# A nanobody against a SnoaL-like domain

A site lined with nonpolar side chains offers a binder few charges to pair with. The chemical problem is to bury that surface closely while leaving partners for the backbone groups of the surrounding loops. The target here, a SnoaL-like domain-containing protein from Massarineae, presents such a site, assembled from helices, strands and glycine-rich loops. Every structure and binding outcome below is computed, and none has been measured.

Target sequence: MKLFPILSSTALFLSGVHAIAAGPSTREAITDTLLTFYRSLDLKSESLLRSTTTPDLVFDGTAFASIGVGAPDPMVGQDVIAPALIASLPMTTSHNLANLRVVFHLEGAKANVTAYVLAYHYKLLSEPAESTSNVYLMSNFVEGLARRESGVWKLERVRLEPFFQSGNLEVMGLGA

Starting nanobody (VHH): EVQLVESGGGLVQAGGSLRLSCVASGIDLGLLRTAWYRQPPGNERDWVATINFFFIKYADSVKGRFTVSRDNAKNTLYLQMNSLEPEDTATYYCWDGTNKIWGQGTLVTVSS

Computed backbone of the complex, before any changes:
């Protein structure tokens, strides 16, 4: 098989290029945790969200006050946050992450994972009319604080910082 | 038994401040949309502000003067009202959009 050329281009050269063990690196595992957290919101899966977060999770969206809407105080506790966050996004959503970075803490058991998030929110009508009024777009920075818990990286804190918003805020259920 | 109980209403001079509280029992206000409404004498209920998981939105007539907050540990919704005007005179109600439950209301009277 030609993998022997990778292994064997080379017995000397490929032995100088060590075979990579299967499985994700720690960086990949941490970024996968943040990606899965957002995937859970798009799938509306509370169980998947819980699998990426710690029981003492803190969710901090207070920086949204900077874009002309008020923002609630931070929420504390996975048992409160997980069902509430899922229930708050009943519309179709697509969270798109870019610019992922991981910065490890000196002690080795925690890391910050950050990304840019472009979040589309689409409220489908039962009849396909006025579809352009059905969209709300939020662009924000996310900072996750991840900790290793029984061999799995989980988020103990999620903080959002907005860049901009666009579209119809009523899609988010804020009308009277 | 699900209940919402407002308190903190009273008589205040124009330019003054009041803080209203809405204490919930039998429901978790933090899970869903909750709101303040007011009913001026002889008029329909008007929306004042809504808070959900992500955002707080205010009616234009109160923006910058009123602040909504929520204490999830106490299951309590607050309305801080500053720079009160006689036009703010109303019975203030808290509302739970999930269970469709109103409180009994608390009267605010703003005198000239």
């Amino acid at each position: 098989m030609k993998l022997f050329p990778i292994l064997s281009s080379t017995a000397l050269f490929l032995s100088g290029v060590h075979a990579i063990a299967a499985g994700p690196s720690t960086r990949e595992a941490i970024t996968d945790t943040l990606l899965t957290f957002y995937r859970s919101l798009d799938l509306k899966s509370e169980s998947l969200l819980r699998s990426t977060t710690t029981p003492d999770l803190v969710f901090d969206g207070t920086a949204f006050a900077s874009i002309g809407v008020g923002a609630p105080d931070p929420m504390v506790g996975q048992d409160v946050i997980a069902p509430a966050l899922i229930a708050s996004l009943p519309m179709t959503t697509s969270h798109n992450l870019a610019n992922l970075r991981v910065v490890f803490h000196l002690e080795g058991a925690k890391a910050n994972v950050t990304a840019y998030v472009l979040a589309y929110h689409y409220k489908l009508l039962s009849e396909p009319a006025e579809s352009t009024s059905n969209v709300y777009l939020m662009s924000n920075f996310v900072e996750g604080l991840a900790r290793r818990e029984s061999g799995v990286w989980k988020l103990e804190r999620v903080r959002l910082e907005p860049f901009f918003q666009s579209g119809n805020l009523e899609v988010m259920g804020l009308g009277a | 038994e699900v209940q919402l109980v407002e308190s903190g209403g009273g008589l205040v001079q124009a330019g003054g401040s009041l803080r209203l509280s809405c204490v919930a029992s039998g429901i978790d206000l933090g899970l869903l949309r909750t709101a303040w409404y007011r009913q001026p004498p002889g008029n329909e209920r008007d929306w004042v502000a809504t808070i959900n998981f992500f955002f707080i939105k205010y009616a234009d007539s109160v923006k910058g003067r009123f602040t909504v907050s929520r204490d999830n540990a106490k299951n309590t919704l607050y309305l801080q009202m500053n720079s009160l005007e006689p036009e703010d005179t109303a019975t203030y109600y808290c509302w739970d959009g999930t269970n469709k439950i109103w409180g009994q209301g608390t009267l605010v009277t703003v005198s000239s």

Residues are numbered sequentially along each chain, without an antibody numbering scheme. All substitutions are in the nanobody, and each mutant is made from and compared with the template, the best design so far.

## The hydrophobic tip of CDR2

The starting nanobody meets the target mainly through its CDR2 loop, which carries Phe53, Phe54 and Phe55 in succession. The first mutant, I51N/F55I, is predicted to impair binding. In the template, Ile51 rests on the target's Pro72, while Phe55 lies among the target's Phe64, Val69, Tyr136, Met138, Leu169, Met172 and Leu174. Asparagine makes one position polar, and isoleucine shortens and branches the other. Either could disturb the fit, but the mutant has no reliable modelled pose to examine.

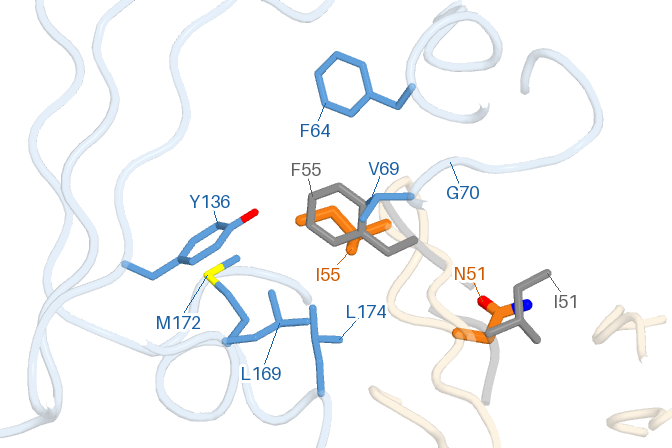
F55I and I51N near target Phe64, Val69 and Leu174, with old side chains in gray, new ones in orange and target residues in blue. Dashes in these pictures mark polar contacts in a single prediction; the text follows the consensus of the predictions, so the two can differ.

F53L/F55L leaves predicted binding essentially unchanged. Leu53 keeps the ring's contacts with target Met75, Ala84, Leu85 and Ser88 but no longer reaches Phe59 or Ile81. Leu55 stays in its pocket, giving up target Tyr136 and Leu169, while the nanobody's Phe54 gains target Gly61 and Phe64. Neither replaced ring seems indispensable, perhaps because neighbors adjust. The template stays.

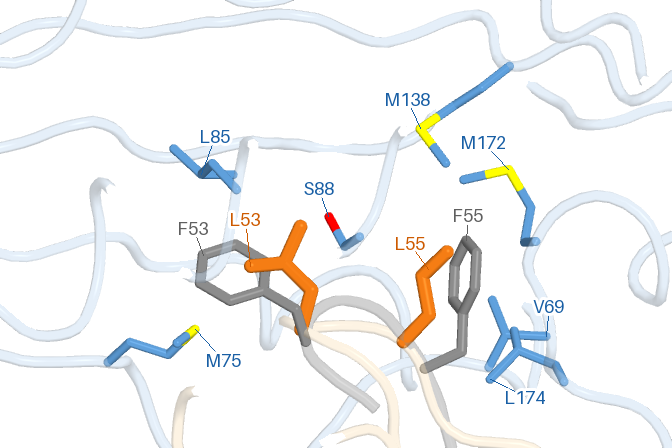
F55L and F53L among target Val69, Met75, Leu85 and Met138.

F53L/I56V is predicted to impair binding severely. The template's Ile56 lies along target Gly70, Ala71 and Pro72 and forms a backbone hydrogen bond with Gly70. Since Leu53 was tolerated in the previous mutant, suspicion falls on the shorter Val56, although Leu53 has a different partner here and no dependable pose emerges.

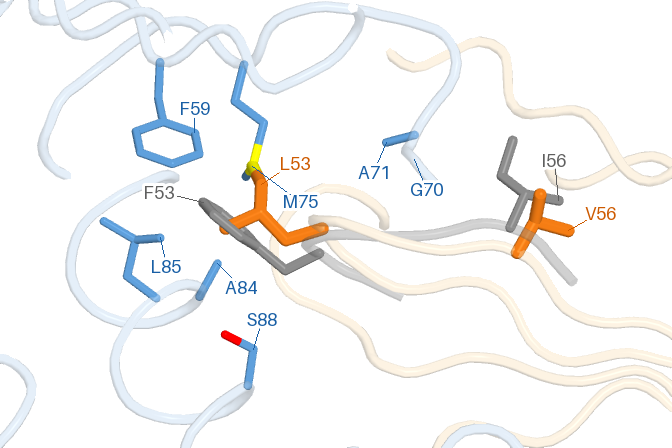
F53L and I56V beside target Gly70, Ala71, Met75 and Leu85.

With G30T/F55P, a large loss of binding is again predicted. Gly30, in CDR1, only grazes target Met75 and Ala84, whereas Phe55 occupies the nonpolar pocket. Proline removes both the ring and a backbone NH, and threonine restricts a flexible position. Either might distort its loop, and the complex cannot be modelled with confidence.

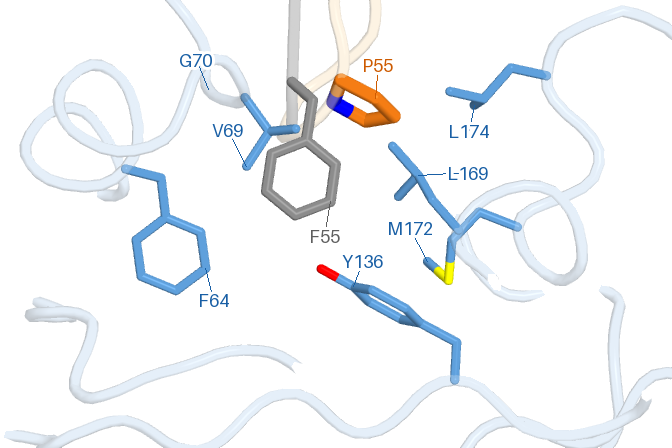
F55P near target Phe64, Val69, Tyr136 and Leu174.

L31F/F55Y makes little difference to predicted binding and is not kept. Leu31 touches Pro83 and Ala84 on a target helix; Phe31 trades Pro83 for Met75, Val80 and Ile81. Tyr55 retains target Phe64, Val69, Met172 and Leu174 but loses Tyr136, Met138 and Leu169. Gains at one position may offset losses at the other.

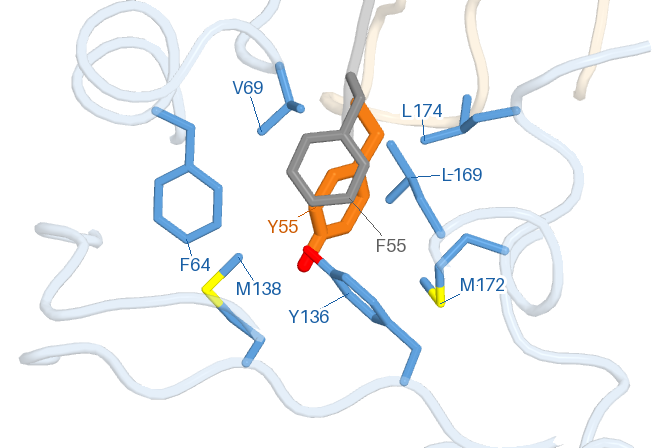
F55Y with target Phe64, Val69, Met172 and Leu174.

The mutant G30S/F55I is predicted to impair binding sharply and yields no trustworthy pose. Serine alters the glancing contact at position 30, and isoleucine again replaces the pocket ring. Both Ile55 mutants fare poorly, which suggests that branching next to the backbone is unsuitable here, though neither isolates it.

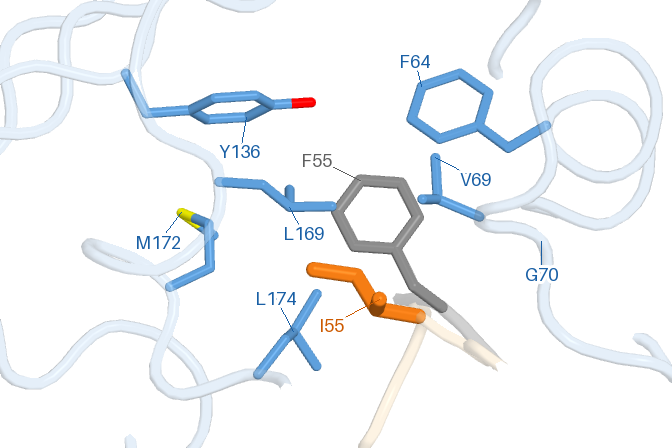
F55I beside target Val69, Tyr136, Leu169 and Met172.

F55M/T98D is predicted to improve binding greatly and becomes the template. Met55 packs against target Val69, Tyr136, Met138 and Leu174, relinquishing Phe64, Leu169 and Met172. Nearby, the nanobody's Arg33, Asn52 and Phe54 gain target Gly173, Ser88 and Gly61, respectively, while some other contacts lapse. An unbranched, flexible chain may let the loop settle better than a rigid ring does. Position 98, in CDR3, has no steady target contact before or after, so methionine is the likelier cause, but an indirect effect of aspartate remains possible.

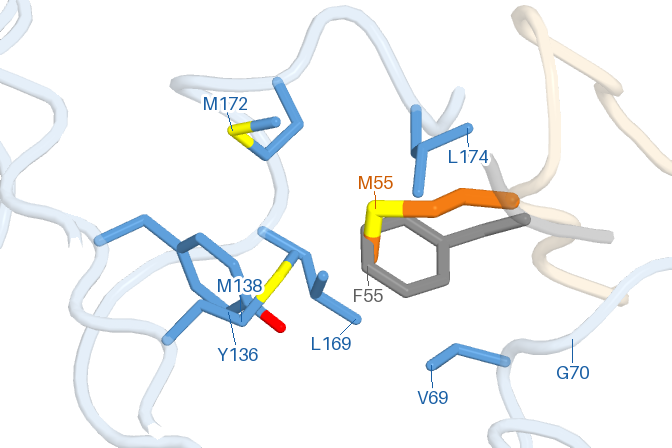
F55M among target Val69, Tyr136, Met138 and Leu174.

## CDR1 and the body of CDR2

D28N/L31I has no appreciable effect on predicted binding, so the template stands. Asn28 brushes target Val80 just as aspartate did, and Ile31 covers target Pro83 and Ala84 as leucine did. This edge of the interface appears tolerant of conservative changes.

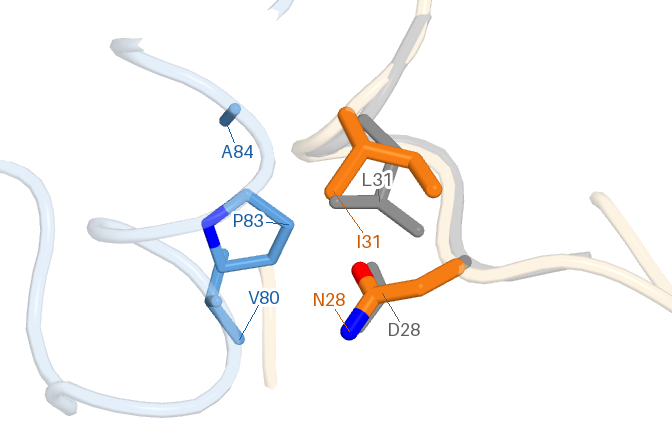
L31I and D28N beside target Val80, Pro83 and Ala84.

R33K/K57Y is predicted to impair binding greatly. In the template, Arg33 forms a hydrogen bond to the backbone of target Gly173, and Lys57 lies against target Leu169 and Leu174. Lysine lacks arginine's reach and broad hydrogen-bonding group, while tyrosine replaces a flexible cation with a stiff ring. Without a credible pose, these possible causes cannot be separated.

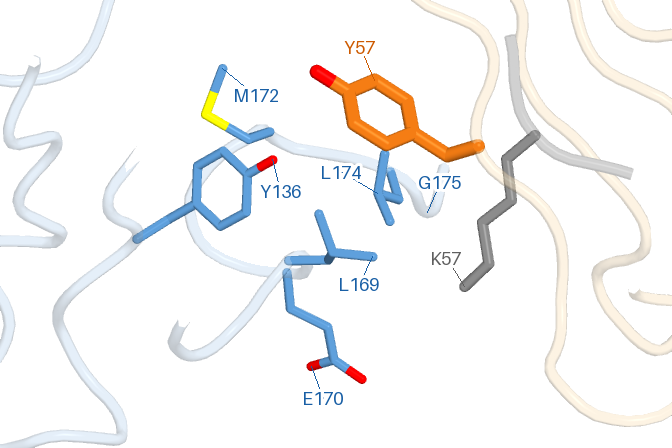
K57Y near target Leu169, Glu170 and Leu174.

A steep fall in predicted binding also follows N52P/M55L, for which no pose is convincing. Asn52 touches target Ser88 and donates a hydrogen bond to the backbone of target Met172. Proline cannot make that bond and constrains the backbone just before the loop's hydrophobic tip. Leucine was tolerated at position 55 earlier, so proline is the stronger suspect, though losing methionine's fit may contribute.

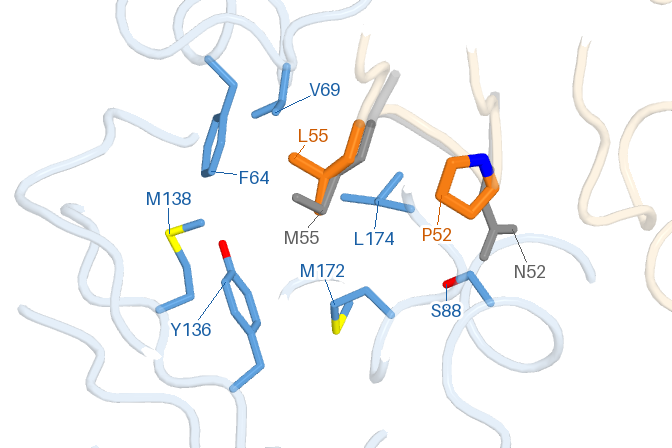
M55L and N52P with target Val69, Ser88, Met138 and Met172.

F54R/K57A is predicted to impair binding heavily. In this template, Phe54 sits among target Phe59, Gly61, Phe64, Met138 and Leu160, with a backbone hydrogen bond to Ala71. Arginine would bring a charge into this nonpolar hollow, and Ala57 would leave target Leu169 and Leu174 less covered. Both are plausible costs, but the mutant's position on the target is unresolved.

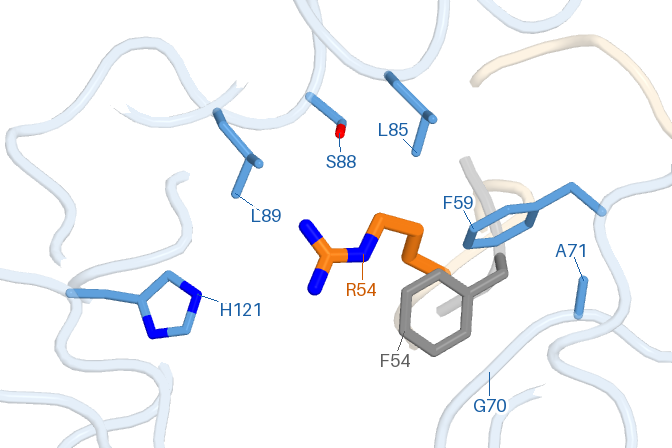
F54R near target Phe59, Ala71, Leu85 and Leu89.

For R33L/F53Y, the prediction is likewise much weaker binding, with no reliable pose. Leu33 cannot supply arginine's hydrogen bond to target Gly173. Tyr53 adds a hydroxyl to a ring surrounded by target Phe59, Met75, Ile81, Ala84 and Leu85, where it may find neither room nor a polar partner.

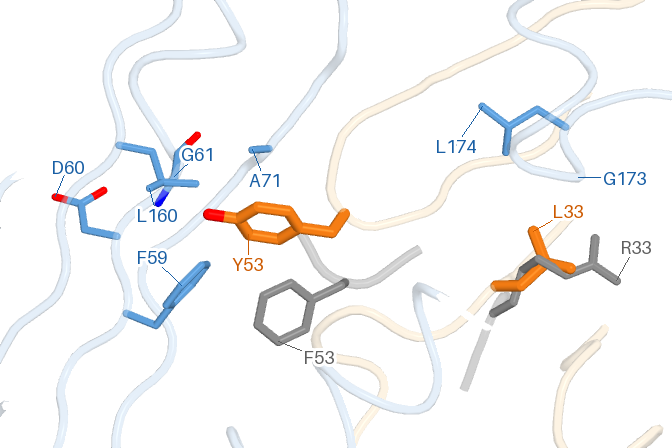
F53Y and R33L with target Phe59, Ala71 and Gly173.

## The target's C-terminal tail and the helix rim

N52V/G97K is predicted to improve binding, and both substitutions are carried forward. Val52 gives up the hydrogen bond to target Met172 but keeps Ser88 and adds packing against Leu174, so that bond is evidently dispensable in this setting. In CDR3, Gly97 had no steady target contact, whereas Lys97 forms hydrogen bonds to the backbone of target Gly173 and Gly175. The nanobody's Arg33 stops packing against Gly173. Glycines leave backbone carbonyls accessible, which may suit a long donor such as lysine, but either substitution could account for the gain.

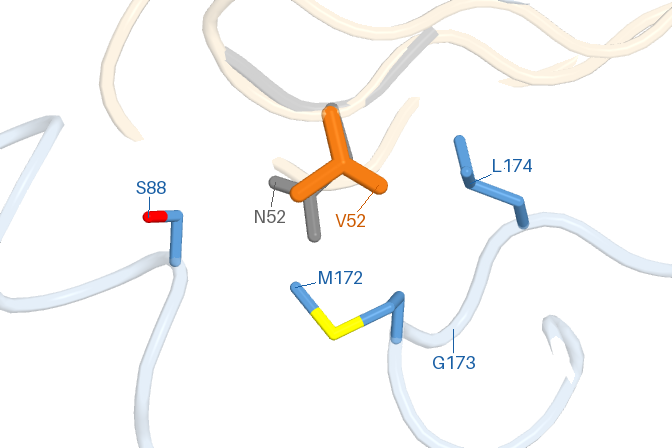
N52V beside target Ser88, Met172 and Leu174.

Predicted binding holds about level with G30A/F53L, which is not adopted. Ala30 extends glycine's light contact with target Ala84 to Met75 and Val80. Leu53 again falls short of target Phe59 and Ile81, while the nanobody's Arg33 gains a hydrogen bond to the backbone of target Ser88. Small gains and losses may cancel.

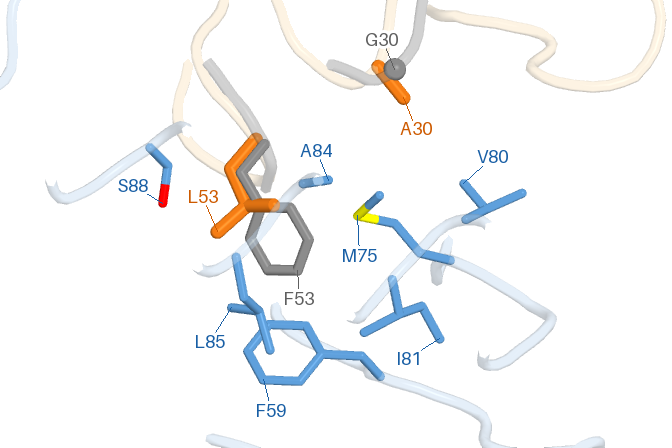
F53L and G30A near target Phe59, Met75, Ile81 and Ala84.

G30A/T34I is predicted to improve binding and gives the new template. Ala30 makes the same light contacts with target Met75, Val80 and Ala84, now with Phe53 retained. Neither threonine nor isoleucine at position 34 touches the target steadily. Ile34 might support CDR1 from within the nanobody, but the contacts do little to explain the gain.

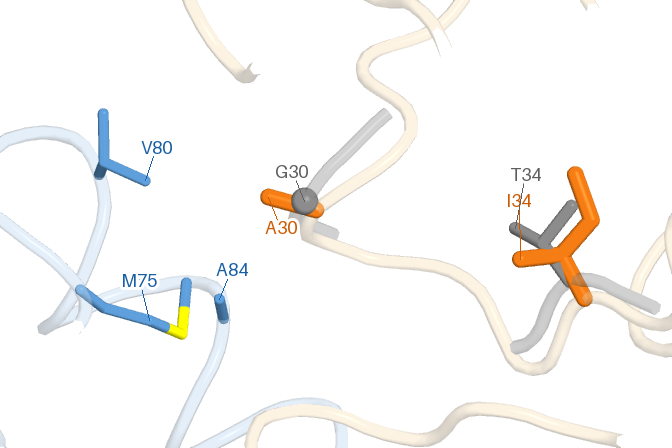
G30A and T34I with target Met75, Val80 and Ala84.

## The pocket and the flanks of CDR2

F54Y/I56R is predicted to impair binding markedly, although the pose largely survives. Tyr54 keeps the backbone hydrogen bond to target Ala71 and most of the ring's packing but loses target Met138. Arg56 preserves isoleucine's backbone hydrogen bond, by now to target Val69, and its contact with Ala71. The nanobody's Met55 also loses target Tyr136. These modest changes scarcely explain so large a loss; the cost of shielding new polar groups from water may be responsible.

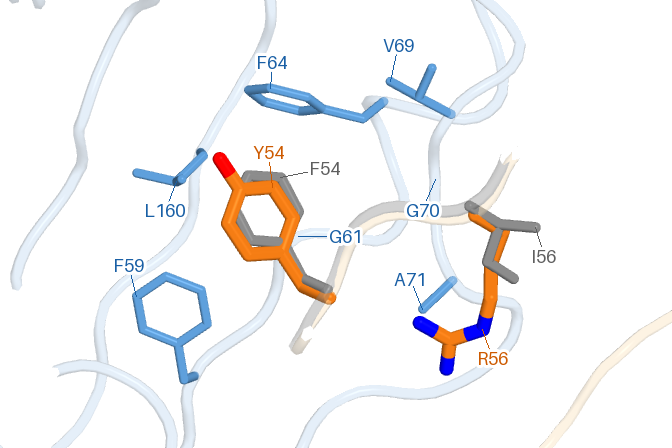
F54Y and I56R among target Phe59, Phe64, Val69 and Ala71.

A30W/T50W, too, is predicted to impair binding greatly. Trp30 packs against target Val80 and Ala84. Trp50 spreads over target Gly173, Leu174 and Gly175 but sacrifices threonine's hydrogen bond to the Gly175 backbone. Elsewhere, the nanobody's Lys97 loses its bond to target Gly173, Lys57 leaves target Leu174, and framework Asn72 leaves target Val80. The bulky rings appear to displace interactions worth more than their added packing.

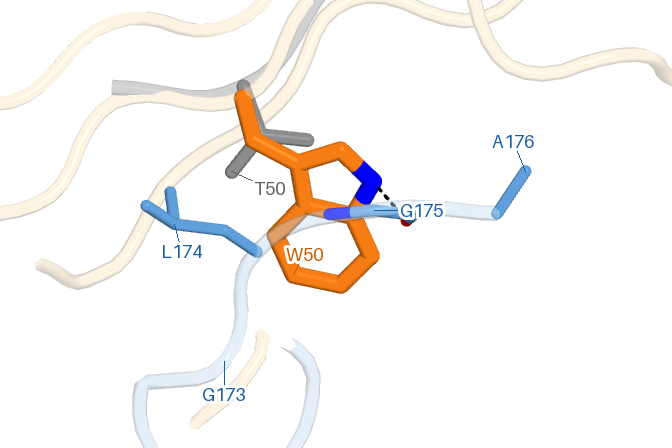
T50W beside target Gly173, Leu174, Gly175 and Ala176.

K57R/D98T leaves predicted binding about where it was, and the template is retained. Arg57 keeps lysine's contacts with target Leu169 and Leu174 and adds a salt bridge to Glu170, while the nanobody's Arg33 loses target Pro90. The salt bridge may be worth little if water competes for it. Position 98 still makes no steady contact, and its uneventful return to threonine supports, without proving, methionine's role in the earlier gain.

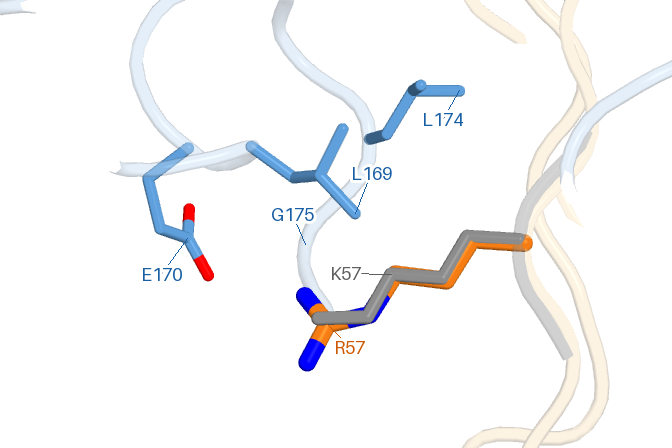
K57R with target Leu169, Glu170 and Leu174.

## The complete interface

The best design is the last template, G30A/T34I/N52V/F55M/G97K/T98D. It is predicted to bind far better than the starting nanobody, and its interface is modelled with confidence.

Final sequence: EVQLVESGGGLVQAGGSLRLSCVASGIDLALLRIAWYRQPPGNERDWVATIVFFMIKYADSVKGRFTVSRDNAKNTLYLQMNSLEPEDTATYYCWDKDNKIWGQGTLVTVSS

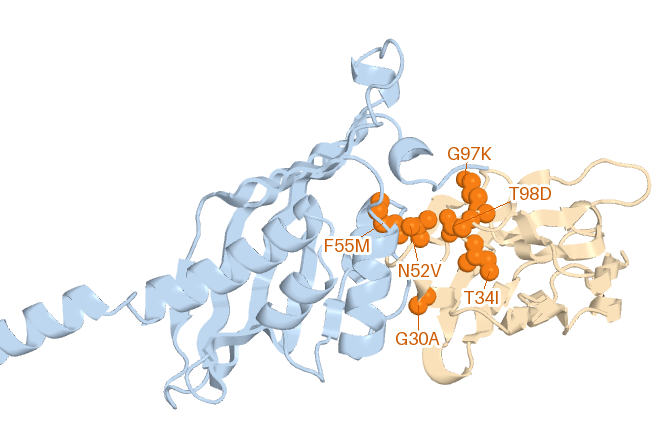
The whole final complex, with the target in pale blue, the nanobody in pale orange and side chains that differ from the start as orange spheres.

The predictions favor a hydrophobic CDR2 tip at the center of this site. Nanobody position 53 suits phenylalanine, with leucine tolerated in some combinations, against target Met75, Ala84 and Leu85. Position 54 favors phenylalanine among target Phe59, Phe64 and Leu160, and position 55 favors flexible methionine against target Val69, Tyr136, Met138 and Leu174. Val52 and Ile56 flank the tip, and the backbone of residues 54 and 56 pairs with target Ala71 and Val69.

Around this core, the models favor hydrogen-bond donors for the target's backbone: Thr50 and Lys97 at the C-terminal tail, and Arg33 at Ala87. Position 57 accepts lysine or arginine across target Leu169 and Leu174. Small Ala30 and nonpolar Leu31 suit the helix rim, with Ile34 retained away from the target.

Because substitutions come in pairs, the cautions are inferences. The predictions argue against proline in CDR2, isoleucine at 55, polar or charged groups at 53 and 54, replacing Arg33 or Ile56, and tryptophans that crowd the hydrogen bonds at the edge of the site.